Engineer: The target is YebG, a damage-inducible protein from Gammaproteobacteria, and the sequence may be one domain of it: MAVTALYFSDRDGQDMALKNPDKMLFTTKAEADARDKMLELSEEIMVFLQRRVDNLPDELAEQCALAIAEERDLFQKALKKPELLNEDAE

Engineer: The binder is a nanobody, and this is the starting baseline: EVQLVESGGGLVQAGGSLRLSCAASGRDLSIFLMGWFRQAPGKERTFVARITGSSGSTYYADSVKGRFTISRDNAKNTVYLQMNSLKPEDTAIYYCAAANFGLGLLRYQYWGQGTQVTVSS

Structure prediction before any mutation:
């Protein structure tokens, strides 16, 4: 008999992960860990932005934070090569 | 699941202080973006303060900055709101909330039942 394991980030939680399997359930632990770390980073980015940008609505701060955190590795590389952030843009 | 219970509200004279507590059970608060919100009679619920789960970074509404301090004690699984220099306009029901991040929608999924704070002139 075959067994399949599914993984989710504790930051999403089991109930939310089951309701949103396309985004929150993973077949590997590494993917779930990556999402967990992305969510941890996005919390900090949201607060960082709101401290520095006056009148930044919560929804926009969250969207910006998630967009940046989802591209953590790209932003890290871009510290030395800023053009990487928009390499596929015209 | 997480259950949140606020306490520490009451009646206080203007200029006074109160400390609100939000005790959590079910899950560790350190994985949530935690916040305090308030709702004055006949008004919409508004943001007061938030604290990140990982590092404890804080952010405050302009109306309370410098007077209120959000903090947490992970050993007690509790978040606090220290309210100093209280004004009559701080009168409201205060709610503790925990947010799940991640769908591009800020989502305070878990809420306490609220604690009343009344500031008399």
């Amino acid at each position: 008999m075959a067994v399949t394991a599914l993984y989710f980030s504790d930051r999403d939680g089991q109930d939310m992960a089951l309701k949103n399997p396309d985004k929150m359930l993973f077949t590997t632990k590494a993917e779930a860990d990556a999402r967990d770390k992305m969510l941890e980073l996005s919390e900090e980015i949201m607060v960082f932005l709101q401290r520095r940008v006056d009148n930044l609505p919560d929804e926009l701060a969250e969207q910006c934070a998630l967009a940046i955190a989802e591209e953590r590795d790209l932003f890290q590389k871009a510290l030395k090569k800023p053009e990487l952030l928009n390499e596929d843009a015209e | 699941e997480v259950q949140l219970v606020e306490s520490g509200g009451g009646l206080v004279q203007a200029g006074g202080s109160l400390r609100l507590s939000c005790a959590a059970s079910g899950r560790d608060l350190s994985i949530f973006l935690m916040g305090w919100f308030r709702q004055a009679p006949g008004k919409e619920r508004t943001f007061v303060a938030r604290i990140t789960g990982s590092s404890g970074s804080t952010y405050y509404a302009d109306s309370v900055k410098g007077r209120f301090t959000i903090s947490r004690d992970n050993a007690k699984n509790t978040v606090y709101l220290q309210m100093n220099s209280l004004k009559p306009e701080d009168t409201a029901i205060y709610y503790c909330a925990a947010a799940n991040f991640g769908l591009g929608l800020l989502r305070y999924q878990y809420w306490g039942q609220g604690t009343q704070v009344t500031v008399s002139s």

Analyst: Both chains are numbered sequentially, so binder positions don't follow an antibody scheme. Every structure here, and every change in binding, is a model's computation, not a laboratory observation.

Engineer: What does the site look like?

Analyst: It is mostly helical, with a loop at D10–G13. Greasy target residues such as M16, M24, M46, V47 and L66 sit among many acids, including E40, E43, E44, D58 and E62, with a few arginines, R11, R35 and R51. In the starting model all three CDRs touch it: CDR1 near D10, R11 and E43, CDR2 along E40 to R51 and D58, and CDR3 across M16, M24, R35, M46 and E62.

Engineer: The first round pairs F32→L in CDR1 with F101→L in CDR3. What happens to binding?

Analyst: It likely stays put, so the baseline is unchanged. Residue 32 only grazes target E43 either way. L101 still packs on target S42, E43 and E62 but loses M46 and L66. Leucine is probably greasy enough to stand in for phenylalanine here.

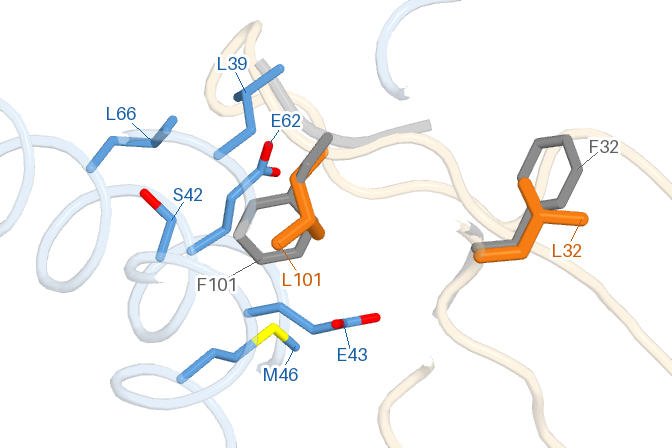
F32→L and F101→L near target L39, S42, E43, M46, E62 and L66; old side chains gray, new ones orange, target residues blue. In every panel, a dashed line is a polar contact in that particular model; the text counts only contacts that most of the models share.

Engineer: Next, L33→I in CDR1 with T52→A in CDR2. Tighter or looser than the baseline?

Analyst: Much looser, by prediction, and the baseline stays. L33 packs on target E43, while T52 packs on E43, E44 and V47 and hydrogen-bonds to E44. The variant's modelled placement is too uncertain to read contacts from, so the cause stays open.

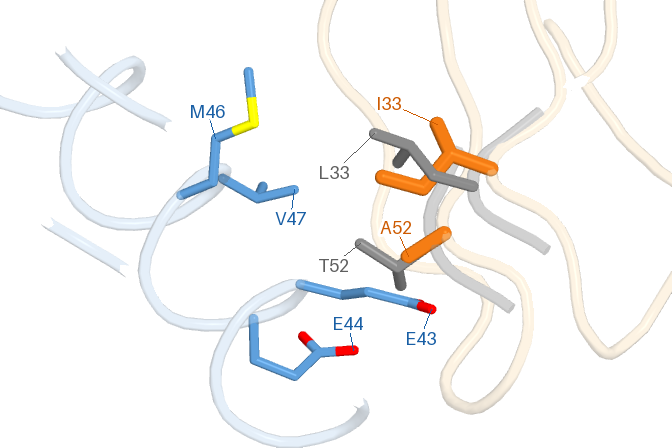
L33→I and T52→A near target E43, E44, M46 and V47.

Engineer: Can I order S30→D in CDR1 with F101→Y without worrying about losing binding?

Analyst: No, binding likely drops, and the baseline stays. Y101 gains hydrogen bonds to target S42 but no longer packs on M46 or L66. Residue 30 stays at the edge of R11, and I31's backbone loses its hydrogen bond to R11. The added hydroxyl may suit a greasy spot poorly, though S30→D could share the blame.

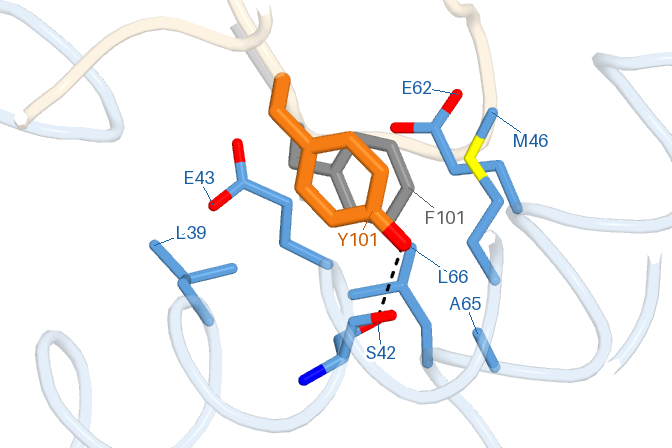
F101→Y near target L39, S42, E43, M46, E62, A65 and L66.

Engineer: What happens with Y59→F in CDR2 and R107→L in CDR3?

Analyst: Binding likely goes up, and this pair becomes the new baseline. F59 packs on target Q50 and R51 just as Y59 does, and neither R107 nor L107 holds a steady target contact in these models. The listed contacts therefore don't explain the gain.

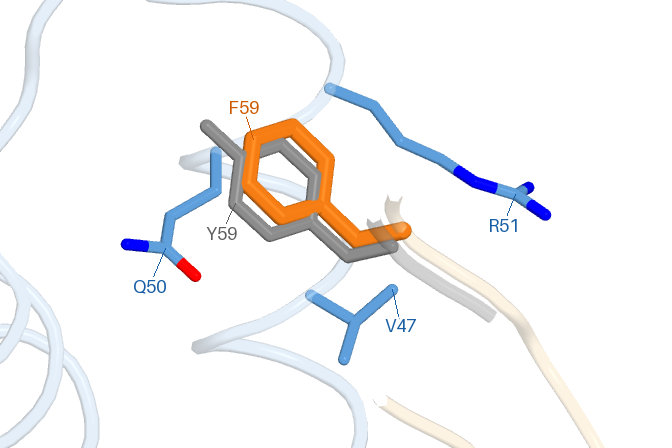
Y59→F near target V47, Q50 and R51.

Engineer: From that baseline, L33→S with S57→A in CDR2. Tighter or looser?

Analyst: Far looser, the model predicts, so the baseline holds. S33 gains a backbone hydrogen bond to target E43 but loses L33's packing there. A57 can't replace the S57 hydrogen bond to E44, and R50 stops packing on V47. Lost grease and a lost hydroxyl plausibly both hurt, but the round can't separate them.

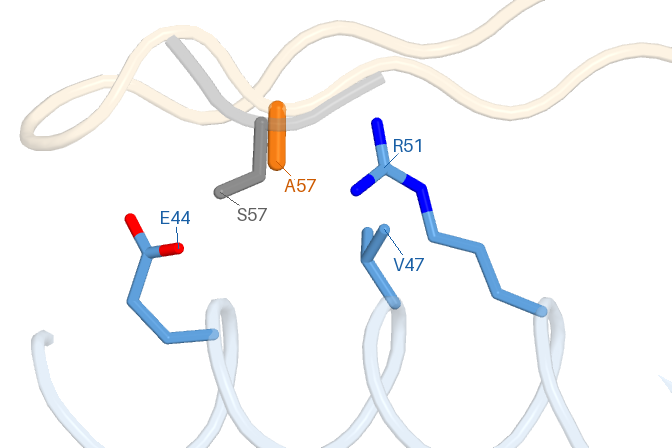
S57→A near target E44, V47 and R51.

Engineer: Can I order I31→G with F32→A, both in CDR1, and keep the binding?

Analyst: No, a drop is predicted, and the baseline stays. G31 keeps its backbone hydrogen bond to target R11 but loses the packing on D10 and R11. A32 grazes E43 much as F32 does. Glycine has no side chain to pack with, which is a likely part of the cost.

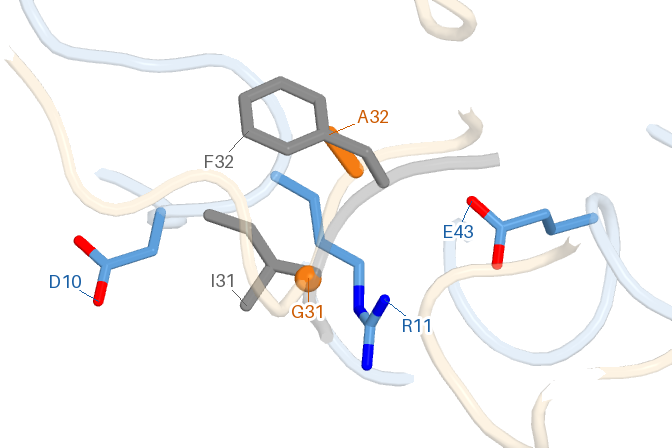
I31→G and F32→A near target D10, R11 and E43.

Engineer: F59→W with G102→L in CDR3: what happens?

Analyst: Binding likely falls sharply, and the baseline is kept. F59 packs on target Q50 and R51, and G102's backbone hydrogen-bonds to R35. The model gives no dependable arrangement for the variant, so its contacts can't say which substitution is at fault.

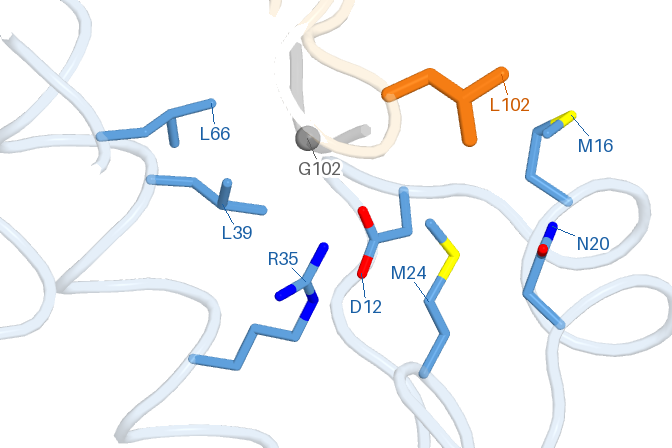
G102→L near target D12, M16, N20, M24, R35, L39 and L66.

Engineer: I31→R with R50→H in CDR2. Does that bind more tightly or more loosely?

Analyst: More loosely, by prediction, and the baseline stays. R31 forms a salt bridge with target D36 but sits near R11, which carries the same charge. H50 hydrogen-bonds to Q50 but gives up R50's salt bridge with D58. Histidine is mostly uncharged at neutral pH, so it is probably a weak partner for that acid.

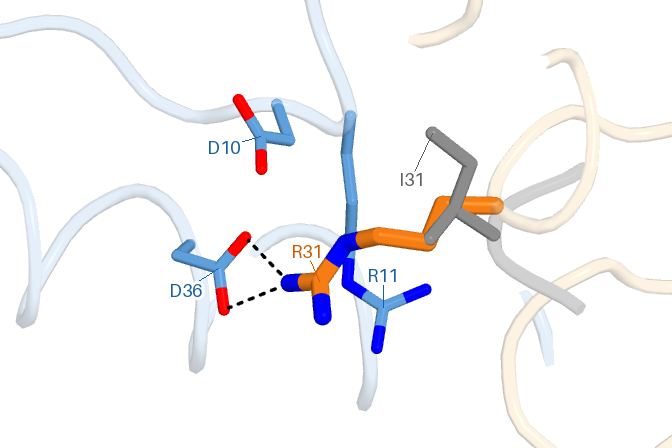
I31→R near target D10, R11 and D36.

Engineer: Can I order L33→T with S54→H in CDR2 safely?

Analyst: No, binding likely drops, and the baseline holds. T33 swaps L33's packing on target E43 for a hydrogen bond to it. H54 still packs on E40 and hydrogen-bonds there, but loses S54's hydrogen bond to E44. Some greasy contact also goes: R50 leaves V47 and F101 leaves L66. The two substitutions can't be told apart.

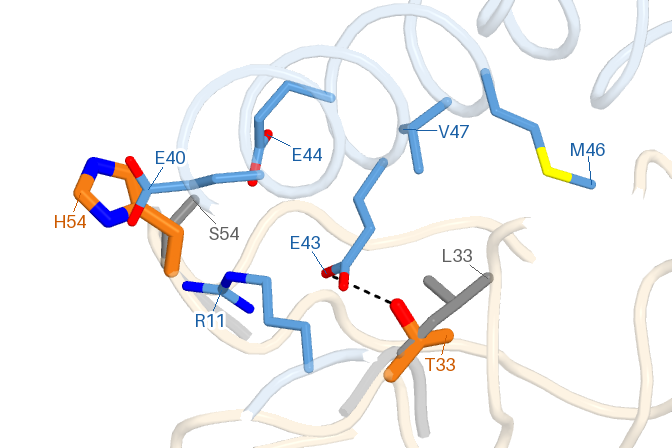
L33→T and S54→H near target R11, E40, E43, E44, M46 and V47.

Engineer: L33→W with G104→S in CDR3: up or down?

Analyst: Down, and by a lot, the model predicts, so the baseline is unchanged. G104 has only marginal contact with target E62, Q63 and L66, while L33 packs on E43. The variant's pose isn't reliable enough to show what changes. Tryptophan's bulk may be too much at 33, but that is a guess.

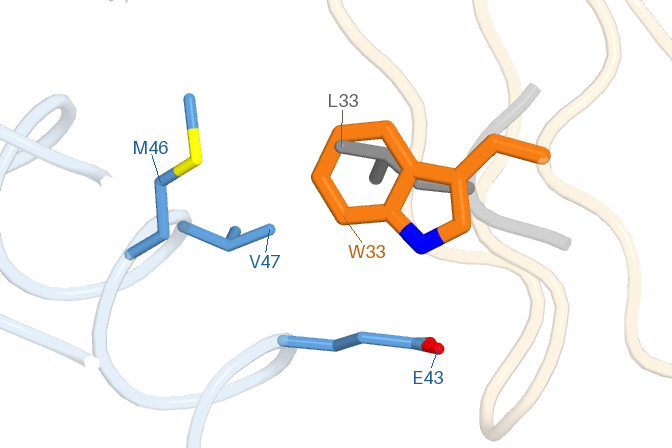
L33→W near target E43, M46 and V47.

Engineer: I31→L with R50→K. Tighter or looser than the baseline?

Analyst: Tighter, by prediction, and this becomes the new baseline. K50 keeps the salt bridge with target D58 and adds a hydrogen bond to Q50, though it leaves V47. L31 packs on D10 but loses its contacts with R11. Keeping a positive charge opposite D58 probably matters, but the contacts don't show where the gain comes from.

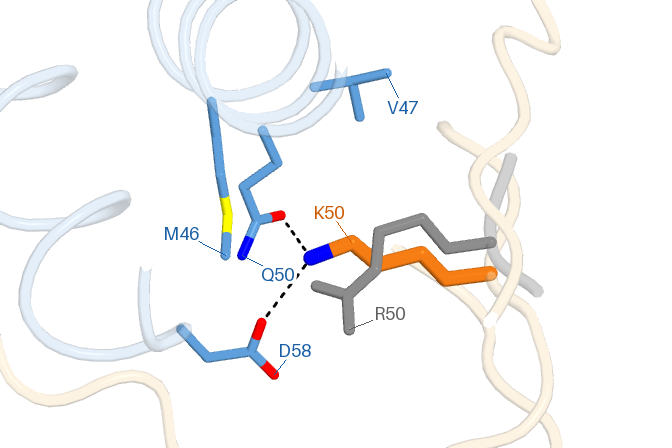
R50→K near target M46, V47, Q50 and D58.

Engineer: Can I order K50→R with L105→S in CDR3 without losing binding?

Analyst: Yes, binding should hold steady, with no gain, so the baseline stays. R50 keeps the target contacts with Q50 and D58 and packs on V47 again. Residue 105 lies at the fringe of E62 either way. N100 loses its hydrogen bond to the backbone of D12, at no visible cost. Lysine and arginine look interchangeable here, since both carry the charge.

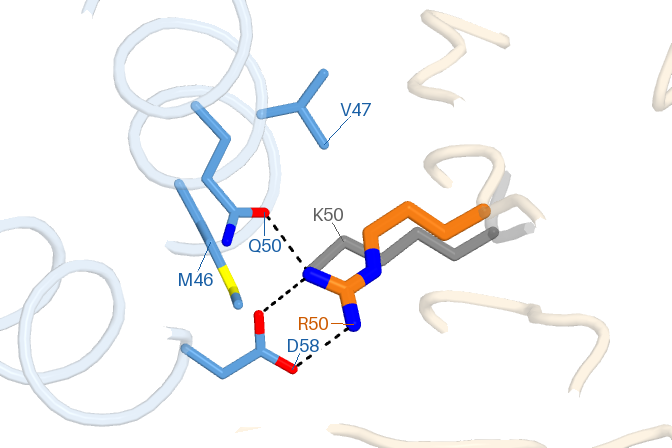
K50→R near target M46, V47, Q50 and D58.

Engineer: G102→R with L105→W, both in CDR3. What happens?

Analyst: Binding likely goes down, and the baseline is kept. R102 packs on target M16 but loses G102's backbone hydrogen bond to R35. W105 gains a backbone hydrogen bond to E62. A long, charged side chain may simply not fit at 102, though W105 could contribute.

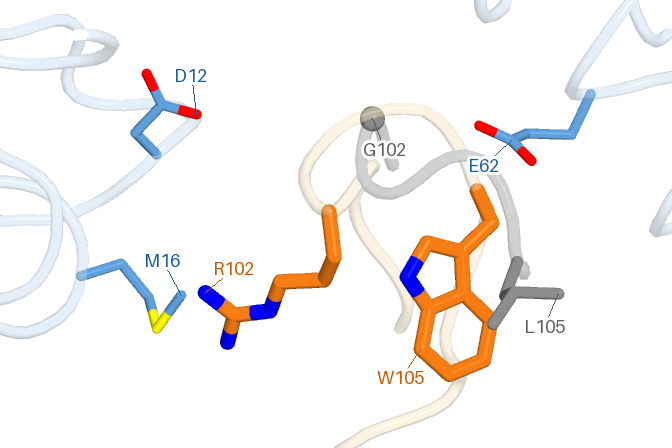
G102→R and L105→W near target D12, M16 and E62, with the old binder laid onto the new pose.

Engineer: R27→K in CDR1 with G53→Q in CDR2: tighter or looser?

Analyst: Far looser, the prediction says, and the baseline stays. K27 keeps the charge but loses R27's hydrogen bond to the backbone of target D10. Q53 keeps the backbone hydrogen bond to E43 and packs on it too. The only listed loss is at 27, yet added bulk at 53 could also matter.

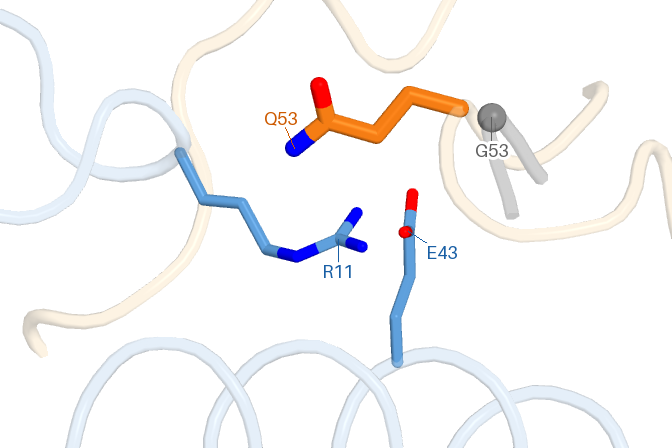
G53→Q near target R11 and E43.

Engineer: Can I order N100→L with L103→A, both in CDR3?

Analyst: Yes, binding should improve, and this pair becomes the new baseline. L100 gives up N100's hydrogen bond to the backbone of target D12 and packs on D12 and M16 instead. A103 only skims M16 and M24, where L103 packs on N20 and M24. Greasy contact with M16 is a plausible source of the gain, but the two substitutions come together.

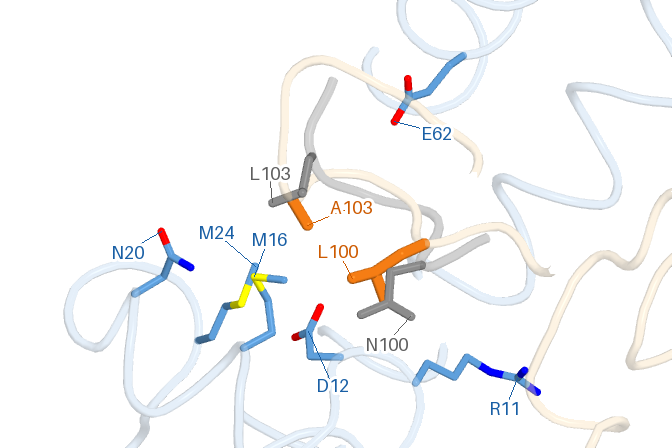
N100→L and L103→A near target R11, D12, M16, N20, M24 and E62.

Engineer: G53→R with G102→A: what happens to binding?

Analyst: It likely falls steeply, and the baseline holds. R53 gains a salt bridge with target E43 but crowds R11, a like charge. A102 loses G102's backbone hydrogen bonds to R35 and E62, and R27 lets go of the D10 and R11 backbones. The new salt bridge evidently doesn't make up for the rest.

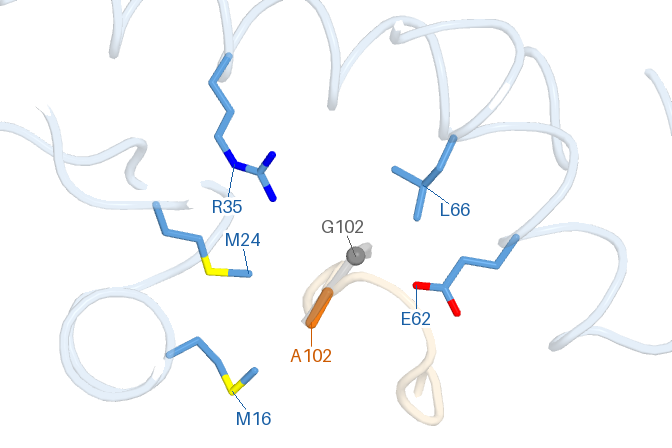
G102→A near target M16, M24, R35, E62 and L66.

Engineer: L31→W with Y108→L in CDR3. Tighter or looser?

Analyst: Much looser, by prediction, so the baseline stays. W31 still packs on target D10 and R11 but loses the backbone hydrogen bond to R11. R27 drops its hydrogen bonds to the D10 and R11 backbones, and L33 shifts from E43 to M46. Y108 has little contact to lose, just a light touch on D58. Tryptophan's size may be what disturbs CDR1.

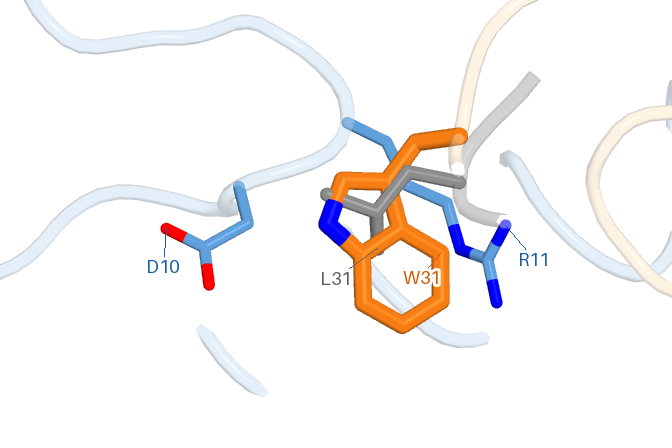
L31→W near target D10 and R11.

Engineer: Can I order R27→S with S54→D?

Analyst: No, binding likely drops, and the baseline is unchanged. S27 loses R27's hydrogen bonds to the backbones of target D10 and R11. D54 makes a salt bridge with R11 but loses its hydrogen bonds to E43 and E44 and sits near E40. A negative charge is probably unwelcome among those acids, though the loss at 27 may count as well.

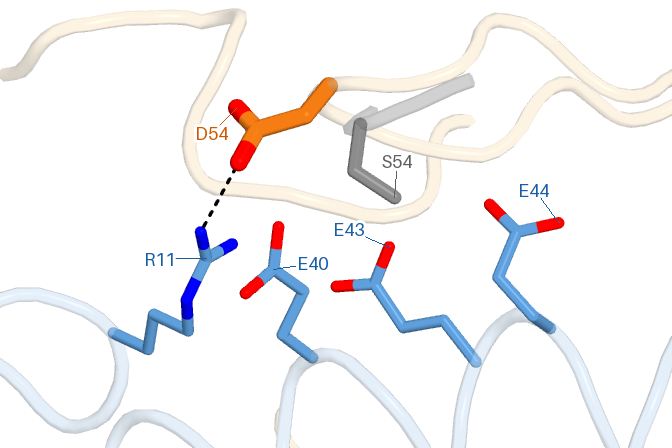
S54→D near target R11, E40, E43 and E44.

Engineer: G102→A again, now with A103→S. Up or down?

Analyst: Down, the model predicts, and the baseline stays. A102 again loses the backbone hydrogen bonds to target R35 and E62, and L100 no longer packs on D12 or M16. S103 has no steady contact, and A103 has only a slight one. Even one extra methyl at 102 may be too much, though A103→S comes along with it.

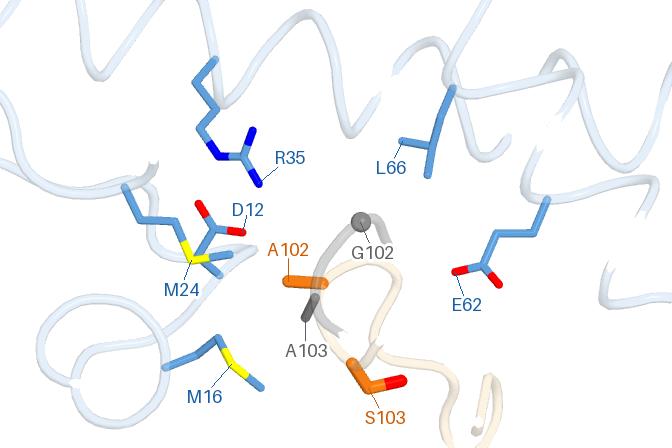
G102→A and A103→S near target D12, M16, M24, R35, E62 and L66.

Engineer: Which design is the overall best?

Analyst: The one from the N100→L and L103→A round. It also carries Y59→F, R107→L, I31→L and R50→K, and it is predicted to bind far better than the start. In its final model L107 packs on target M46, D58 and E62. Its sequence is: EVQLVESGGGLVQAGGSLRLSCAASGRDLSLFLMGWFRQAPGKERTFVAKITGSSGSTFYADSVKGRFTISRDNAKNTVYLQMNSLKPEDTAIYYCAAALFGAGLLLYQYWGQGTQVTVSS

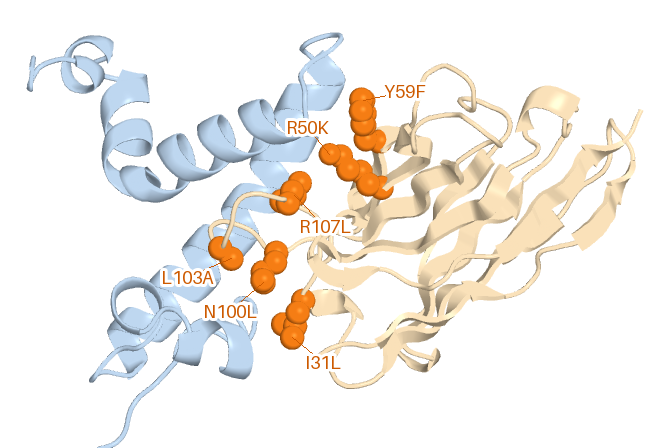
The whole final complex, target pale blue and binder pale orange, with the side chains that differ from the start as orange spheres.

Engineer: So what does this target want from a binder?

Analyst: In CDR1, the predictions favor a mid-sized greasy side chain at 31, where leucine does well and glycine, arginine and tryptophan all sit in weaker variants. They favor leucine at 33, since isoleucine, serine, threonine and tryptophan all come with losses, and arginine at 27, where neither lysine nor serine keeps the contacts with the D10–R11 loop.

In CDR2, they favor a positive charge at 50 facing target D58, as lysine or arginine but not histidine. Small polar residues suit 52, 54 and 57, near E43 and E44, and glycine suits 53. Phenylalanine serves at 59, against Q50 and R51.

In CDR3, they favor leucine at 100 beside M16, a purely greasy residue at 101, either phenylalanine or leucine, and glycine at 102, whose backbone reaches R35 and E62. Position 105 tolerates serine, so it seems to carry little.

What to avoid is bulk at 53 or 102, a negative charge at 54 among the target's acids, and a positive charge at 31 beside R11. New salt bridges appear in several weaker variants, so one alone is no sign of a better design. Every round changes two residues at once, so each of these lessons is a lead to test singly, not a settled rule.